Side-chain changes in an antibody Fv against a cyanobacterial transcriptional regulator

The Fv covered a highly charged surface of helices, strands and loops on a transcriptional regulator from Cyanophyceae. Every structure and outcome here was computed, and none was checked by experiment.

Target: MVTQMRPDHNAKNDSRDLIPIFSDCLGCKWTVNMLLCISEGINRPGTLLKNNPGLTTKVLNECLGRLIDYKILQKLTYPEIPPRVEYRLTNFGQELMRILLKIKELQDEFEHLSQS

Starting Fv: VH: DVQLQESGPSLVKPSQTLSLTCSVTGDSIRLNEWSWIRKFPGNRLEYMGYVDDDGNTFYNPSLKSRISITRDTSKNQYYLDLNSVTTEDTATYYCANKGLVYWGQGTLVTVSA VL: DIVLTQSPATLSVTPGNSVSLSCRASQSIDRYLHWYQQKSHESPRLLIKYARILQSGIPSRFSGSGSGTDFTLSINSVETEDFGMYFCQQDENPLLTFGGGTKLEIK

Numbering runs sequentially along each chain. HC and LC mark the antibody's heavy and light chains, and unprefixed residues are the target's. Each step was made on the parent, the best design up to then.

Step 1. HC Y50D + LC K49Y + LC Y50T. HC Y50 had hydrogen-bonded to and lain against R84, LC K49 had grazed S39, and LC Y50 had rested on S39, L89 and Q94. Predicted binding with these changes worsened sharply. No reliable pose emerged. Losing the interface rings was a plausible cause, though no change was isolated.

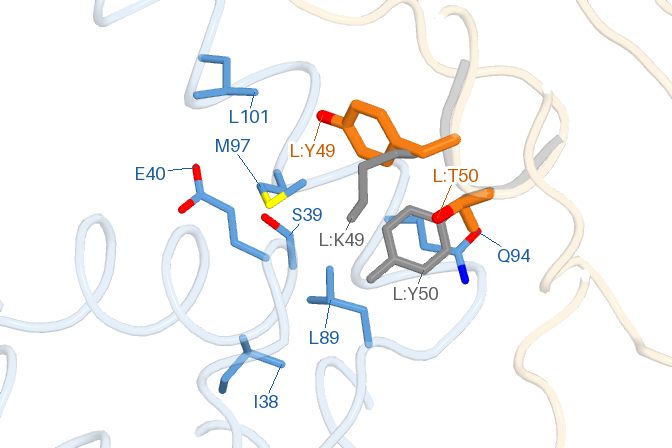
LC Y50T + LC K49Y laid onto the parent's pose near S39, L89 and Q94, with old side chains gray, new ones orange and target residues blue. Dashes in these pictures mark polar contacts in a single prediction; the text counts only contacts that most of the models share.

Step 2. HC D53N + HC G99L + HC Y102V. HC D53 had paired with R44 and K50 and leaned on T47, while HC G99 and HC Y102 had brushed E40. With these made, binding was likely to be far poorer. The Fv found no dependable placement, perhaps through lost charge or crowding where the glycine had been.

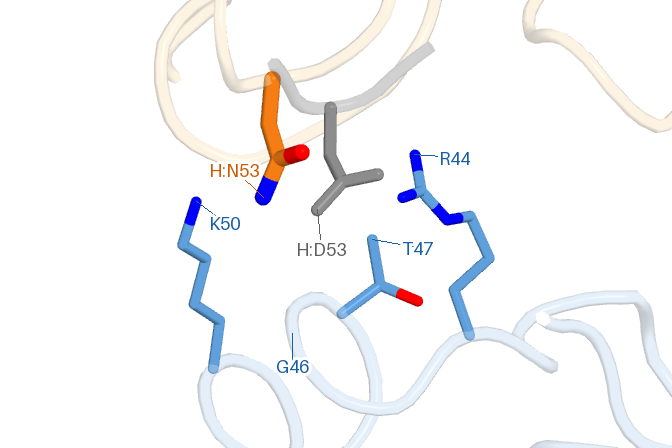
HC D53N with R44, T47 and K50.

Step 3. HC D53Y + HC G99D + LC R31L. Besides the same HC positions, this altered an arginine that had touched N91 and paired with E95. Judged against the parent, the set conferred greatly diminished predicted binding. The pose was again uncertain. Removing an acid beside R44 and adding one near E40 could each have hurt.

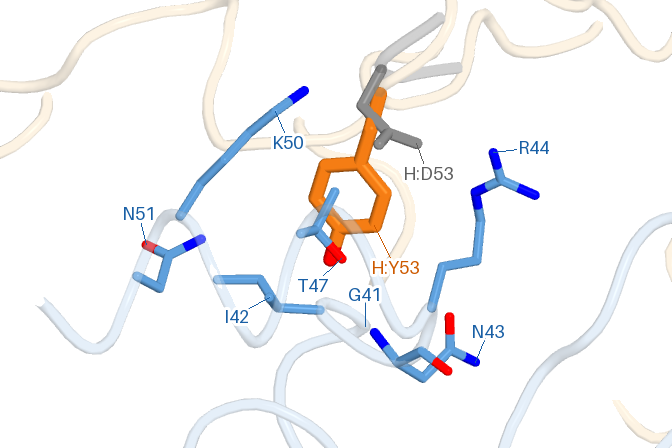
HC D53Y laid onto the parent's pose near R44, T47 and K50.

Step 4. LC Y32I + LC R52V + LC I53T. LC Y32 had lain on R88 and hydrogen-bonded to Q74, R88 and the L89 backbone. LC R52 had paired with E95, and LC I53 had covered Q94 and R98. Modelled binding worsened. LC I32 kept only the packing, LC V52 made a backbone hydrogen bond with R98, and LC T53 hardly reached the target, so the loss may have been shared.

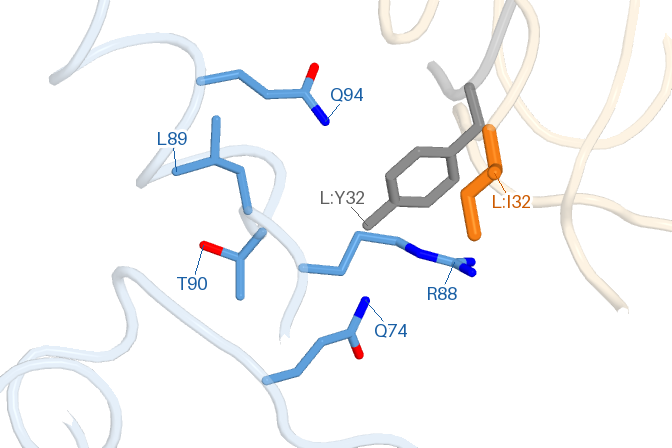
LC Y32I with Q74, R88 and L89.

Step 5. HC K98Q. The lysine had formed a salt bridge with E86, close to the like-charged R84. With this change, binding was expected to be much poorer. No trustworthy pose remained, suggesting that pairing with E86 outweighed any repulsion from R84.

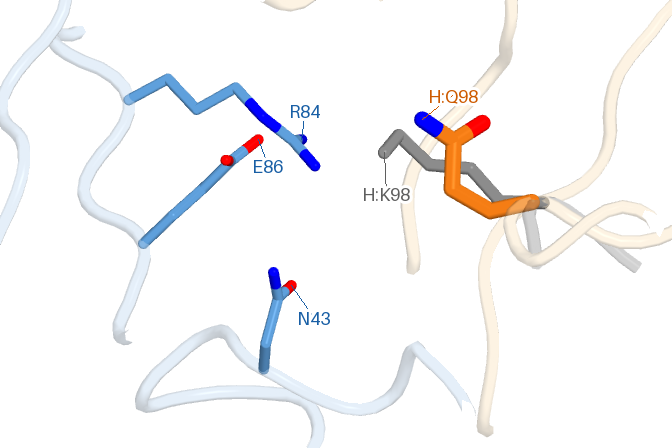
HC K98Q with R84 and E86.

Step 6. LC Y32F. The tyrosine had offered a ring to R88 and hydrogen bonds to Q74, R88 and L89. Against the parent, the change conferred weaker predicted binding. Phenylalanine still lay on R88 but made none of those bonds, which pointed to the hydroxyl as useful in itself.

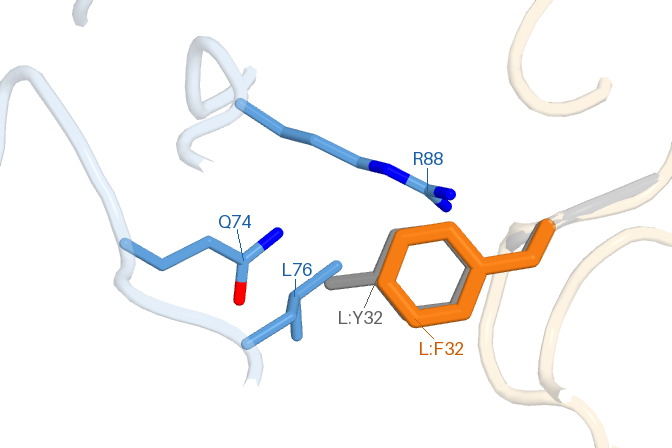
LC Y32F with Q74, L76 and R88, the parent laid onto the new pose.

Step 7. LC R31T. The arginine had rested on N91 and formed a salt bridge with E95. Predicted binding improved, and this became the parent. Threonine gave up the bridge and hydrogen-bonded to Q94. A compact polar group may have fitted better than a long, flexible one.

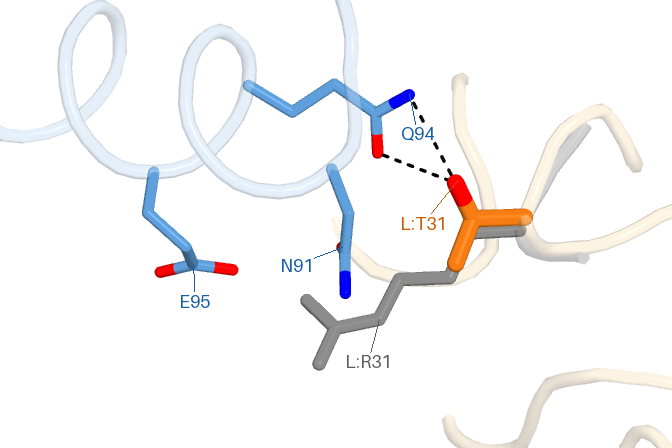
LC R31T with N91, Q94 and E95.

Step 8. HC N32D. The asparagine had sat against I42. With the change, binding was likely to be comparable, so the parent stayed. The similarly shaped aspartate kept that contact, and its charge found no partner. HC N97 lost its hydrogen bond to the E40 backbone at no evident net cost.

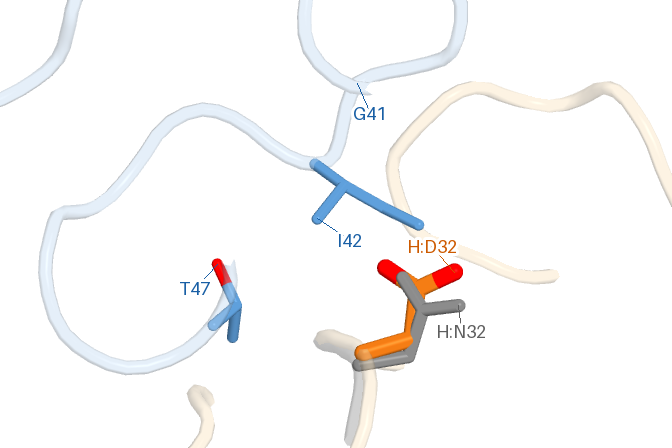
HC N32D with G41, I42 and T47.

Step 9. HC Y102M + LC R52N + LC I53V. HC Y102 had skimmed E40, LC R52 had paired with E95, and LC I53 had covered Q94 and R98. Relative to the parent, these conferred diminished modelled binding. HC M102 made no lasting contact and the shorter LC residues only grazed the helix, which probably loosened that edge.

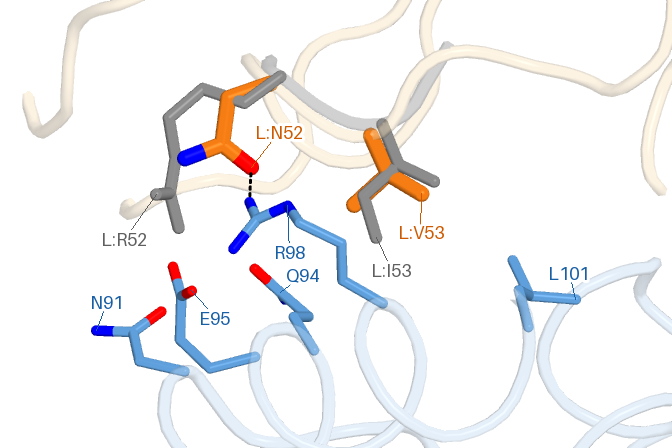
LC R52N + LC I53V with Q94, E95 and R98.

Step 10. HC N97L + LC I53P. HC N97 had hydrogen-bonded to the E40 backbone, and LC I53 had lain across Q94 and R98. Predicted binding fell steeply. Leucine could not make that bond, proline scarcely met Q94, and LC Y50 slipped off L89. Proline may have distorted its loop.

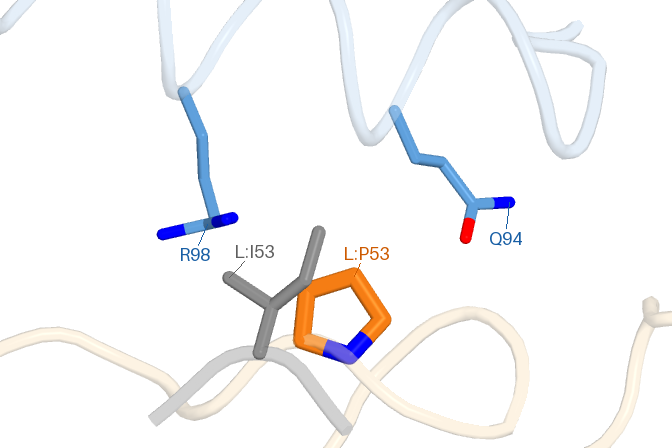
LC I53P with Q94 and R98.

Step 11. HC L31K + HC D54E + HC N56Y. HC L31 had touched K50 and made a backbone hydrogen bond with N51, HC D54 had paired with R44, and HC N56 had just reached P82. With these made, binding was likely to be better, and all were carried forward. HC K31 added packing on N51, HC E54 kept the bridge, and HC Y56 settled against P82. Broader packing may have outweighed HC D53 losing its bridge to K50.

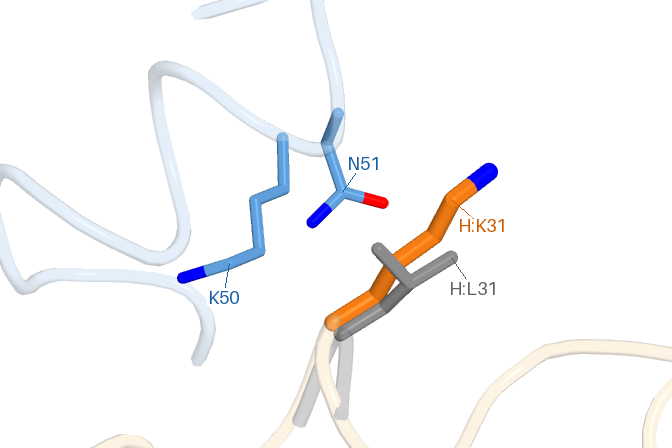
HC L31K with K50 and N51.

Step 12. LC Y50I. The ring had spanned S39, L89 and Q94. Judged against the parent, isoleucine conferred far weaker predicted binding. It held only L89, and new HC salt bridges to R44 and K50 did not compensate. The branched side chain apparently covered too little of this patch.

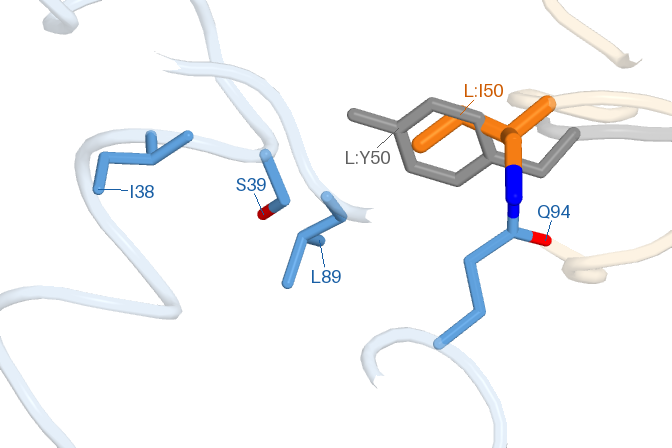
LC Y50I with S39, L89 and Q94.

Step 13. HC N32T + HC K98R + LC P94S. The old residues had, respectively, touched I42, paired with E86 and rested on Y78. Modelled binding worsened greatly. HC T32 barely met I42, HC R98 kept the bridge, and LC S94 traded Y78 for a hydrogen bond to E80. Lost packing may have contributed, but the contacts hardly explained so large a drop.

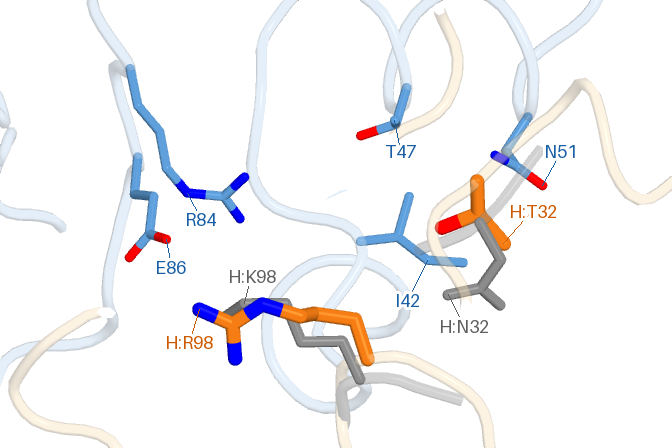
HC K98R + HC N32T with I42, R84 and E86.

Step 14. HC R30K + LC T31N + LC Y50F. HC R30 had lain against K50, LC T31 had by now hydrogen-bonded to N91 as well as Q94, and LC Y50 had covered S39, L89 and Q94. With these made, binding was expected to be far poorer. Both LC replacements kept their contacts, HC K30 made a backbone hydrogen bond with K50, and LC D30 lost its bond to N91. Such modest shifts left the result unexplained.

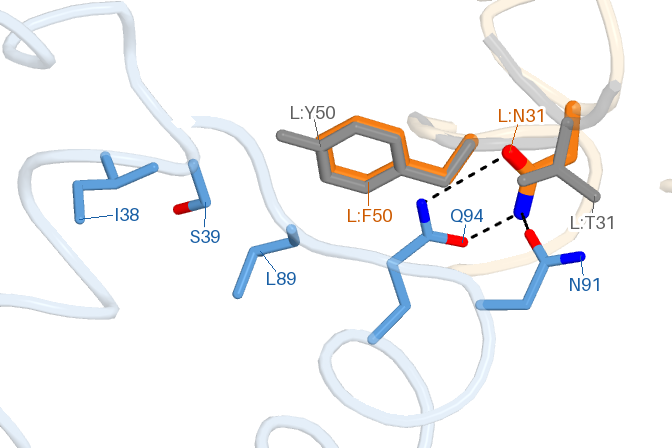
LC Y50F + LC T31N with S39, L89, N91 and Q94.

Step 15. HC V101K + LC P94R. The valine had rested on E40 and the proline on Y78. Against the parent, the pair conferred improved predicted binding and was kept. Both retained their packing while adding salt bridges, HC K101 to E40 and LC R94 to E80. Together these probably outweighed lost hydrogen bonds to N91 and the new arginine's nearness to R84.

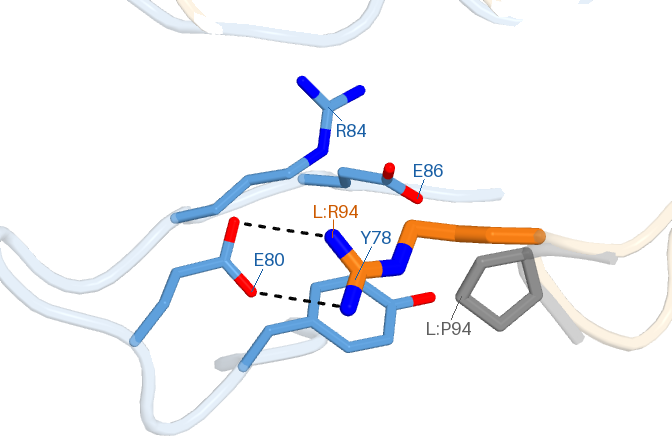
LC P94R with Y78, E80 and R84.

Step 16. HC K31E + HC N97H + LC Y50M. HC K31 had lain on K50 and N51, HC N97 had bonded to the E40 backbone, and LC Y50 had spanned S39, L89 and Q94. Predicted binding dropped sharply. Histidine kept the backbone bond, but glutamate lost the N51 packing and methionine made only glancing contacts. The missing ring was a likely contributor, given step 12.

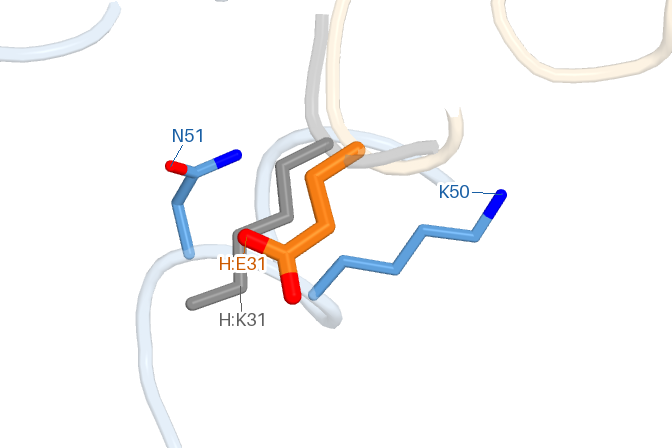
HC K31E with K50 and N51.

Step 17. HC E54T + HC K98Q + LC Y32N. HC E54 had paired with R44, HC K98 with E86, and LC Y32 had engaged R88 and the L89 backbone. With these made, binding was likely to be much poorer. HC Q98 had no stable contact and the others only grazed the target, consistent with steps 5 and 6.

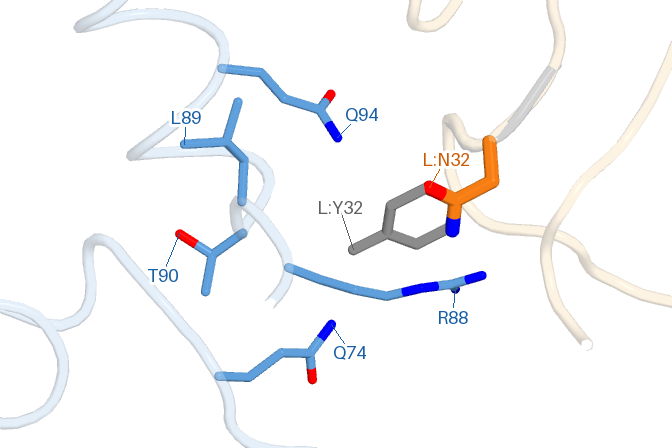
LC Y32N with Q74, R88 and L89.

The best design came from step 15 and carried HC L31K + HC D54E + HC N56Y + HC V101K + LC R31T + LC P94R. Its predicted binding was far better than the starting Fv's, with a confidently modelled interface.

Final Fv: VH: DVQLQESGPSLVKPSQTLSLTCSVTGDSIRKNEWSWIRKFPGNRLEYMGYVDDEGYTFYNPSLKSRISITRDTSKNQYYLDLNSVTTEDTATYYCANKGLKYWGQGTLVTVSA VL: DIVLTQSPATLSVTPGNSVSLSCRASQSIDTYLHWYQQKSHESPRLLIKYARILQSGIPSRFSGSGSGTDFTLSINSVETEDFGMYFCQQDENRLLTFGGGTKLEIK

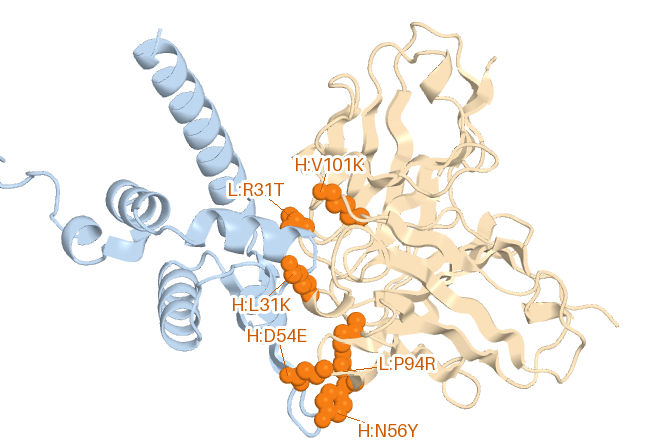
The final complex, target pale blue and Fv pale orange, with side chains that differ from the start as orange spheres.

The predictions favored, on the evidence of single changes, lysine at HC 98 facing E86, tyrosine at LC 50 over S39, L89 and Q94, tyrosine at LC 32 bonding to R88 and L89, and threonine at LC 31 beside Q94. Grouped changes supported lysine at HC 101 for E40, arginine at LC 94 for E80, and fuller packing from HC K31 and HC Y56. The best model also kept acids at HC 33 and HC 52–54 around R44 and R84, HC Y50 on R84, LC E92 on R88, and LC I53 across Q94 and R98.

The changes to avoid were neutralizing HC K98, removing the LC Y32 hydroxyl and swapping the LC Y50 ring for an aliphatic side chain. Replacing HC D53 or LC I53 also looked risky, though neither was tested alone.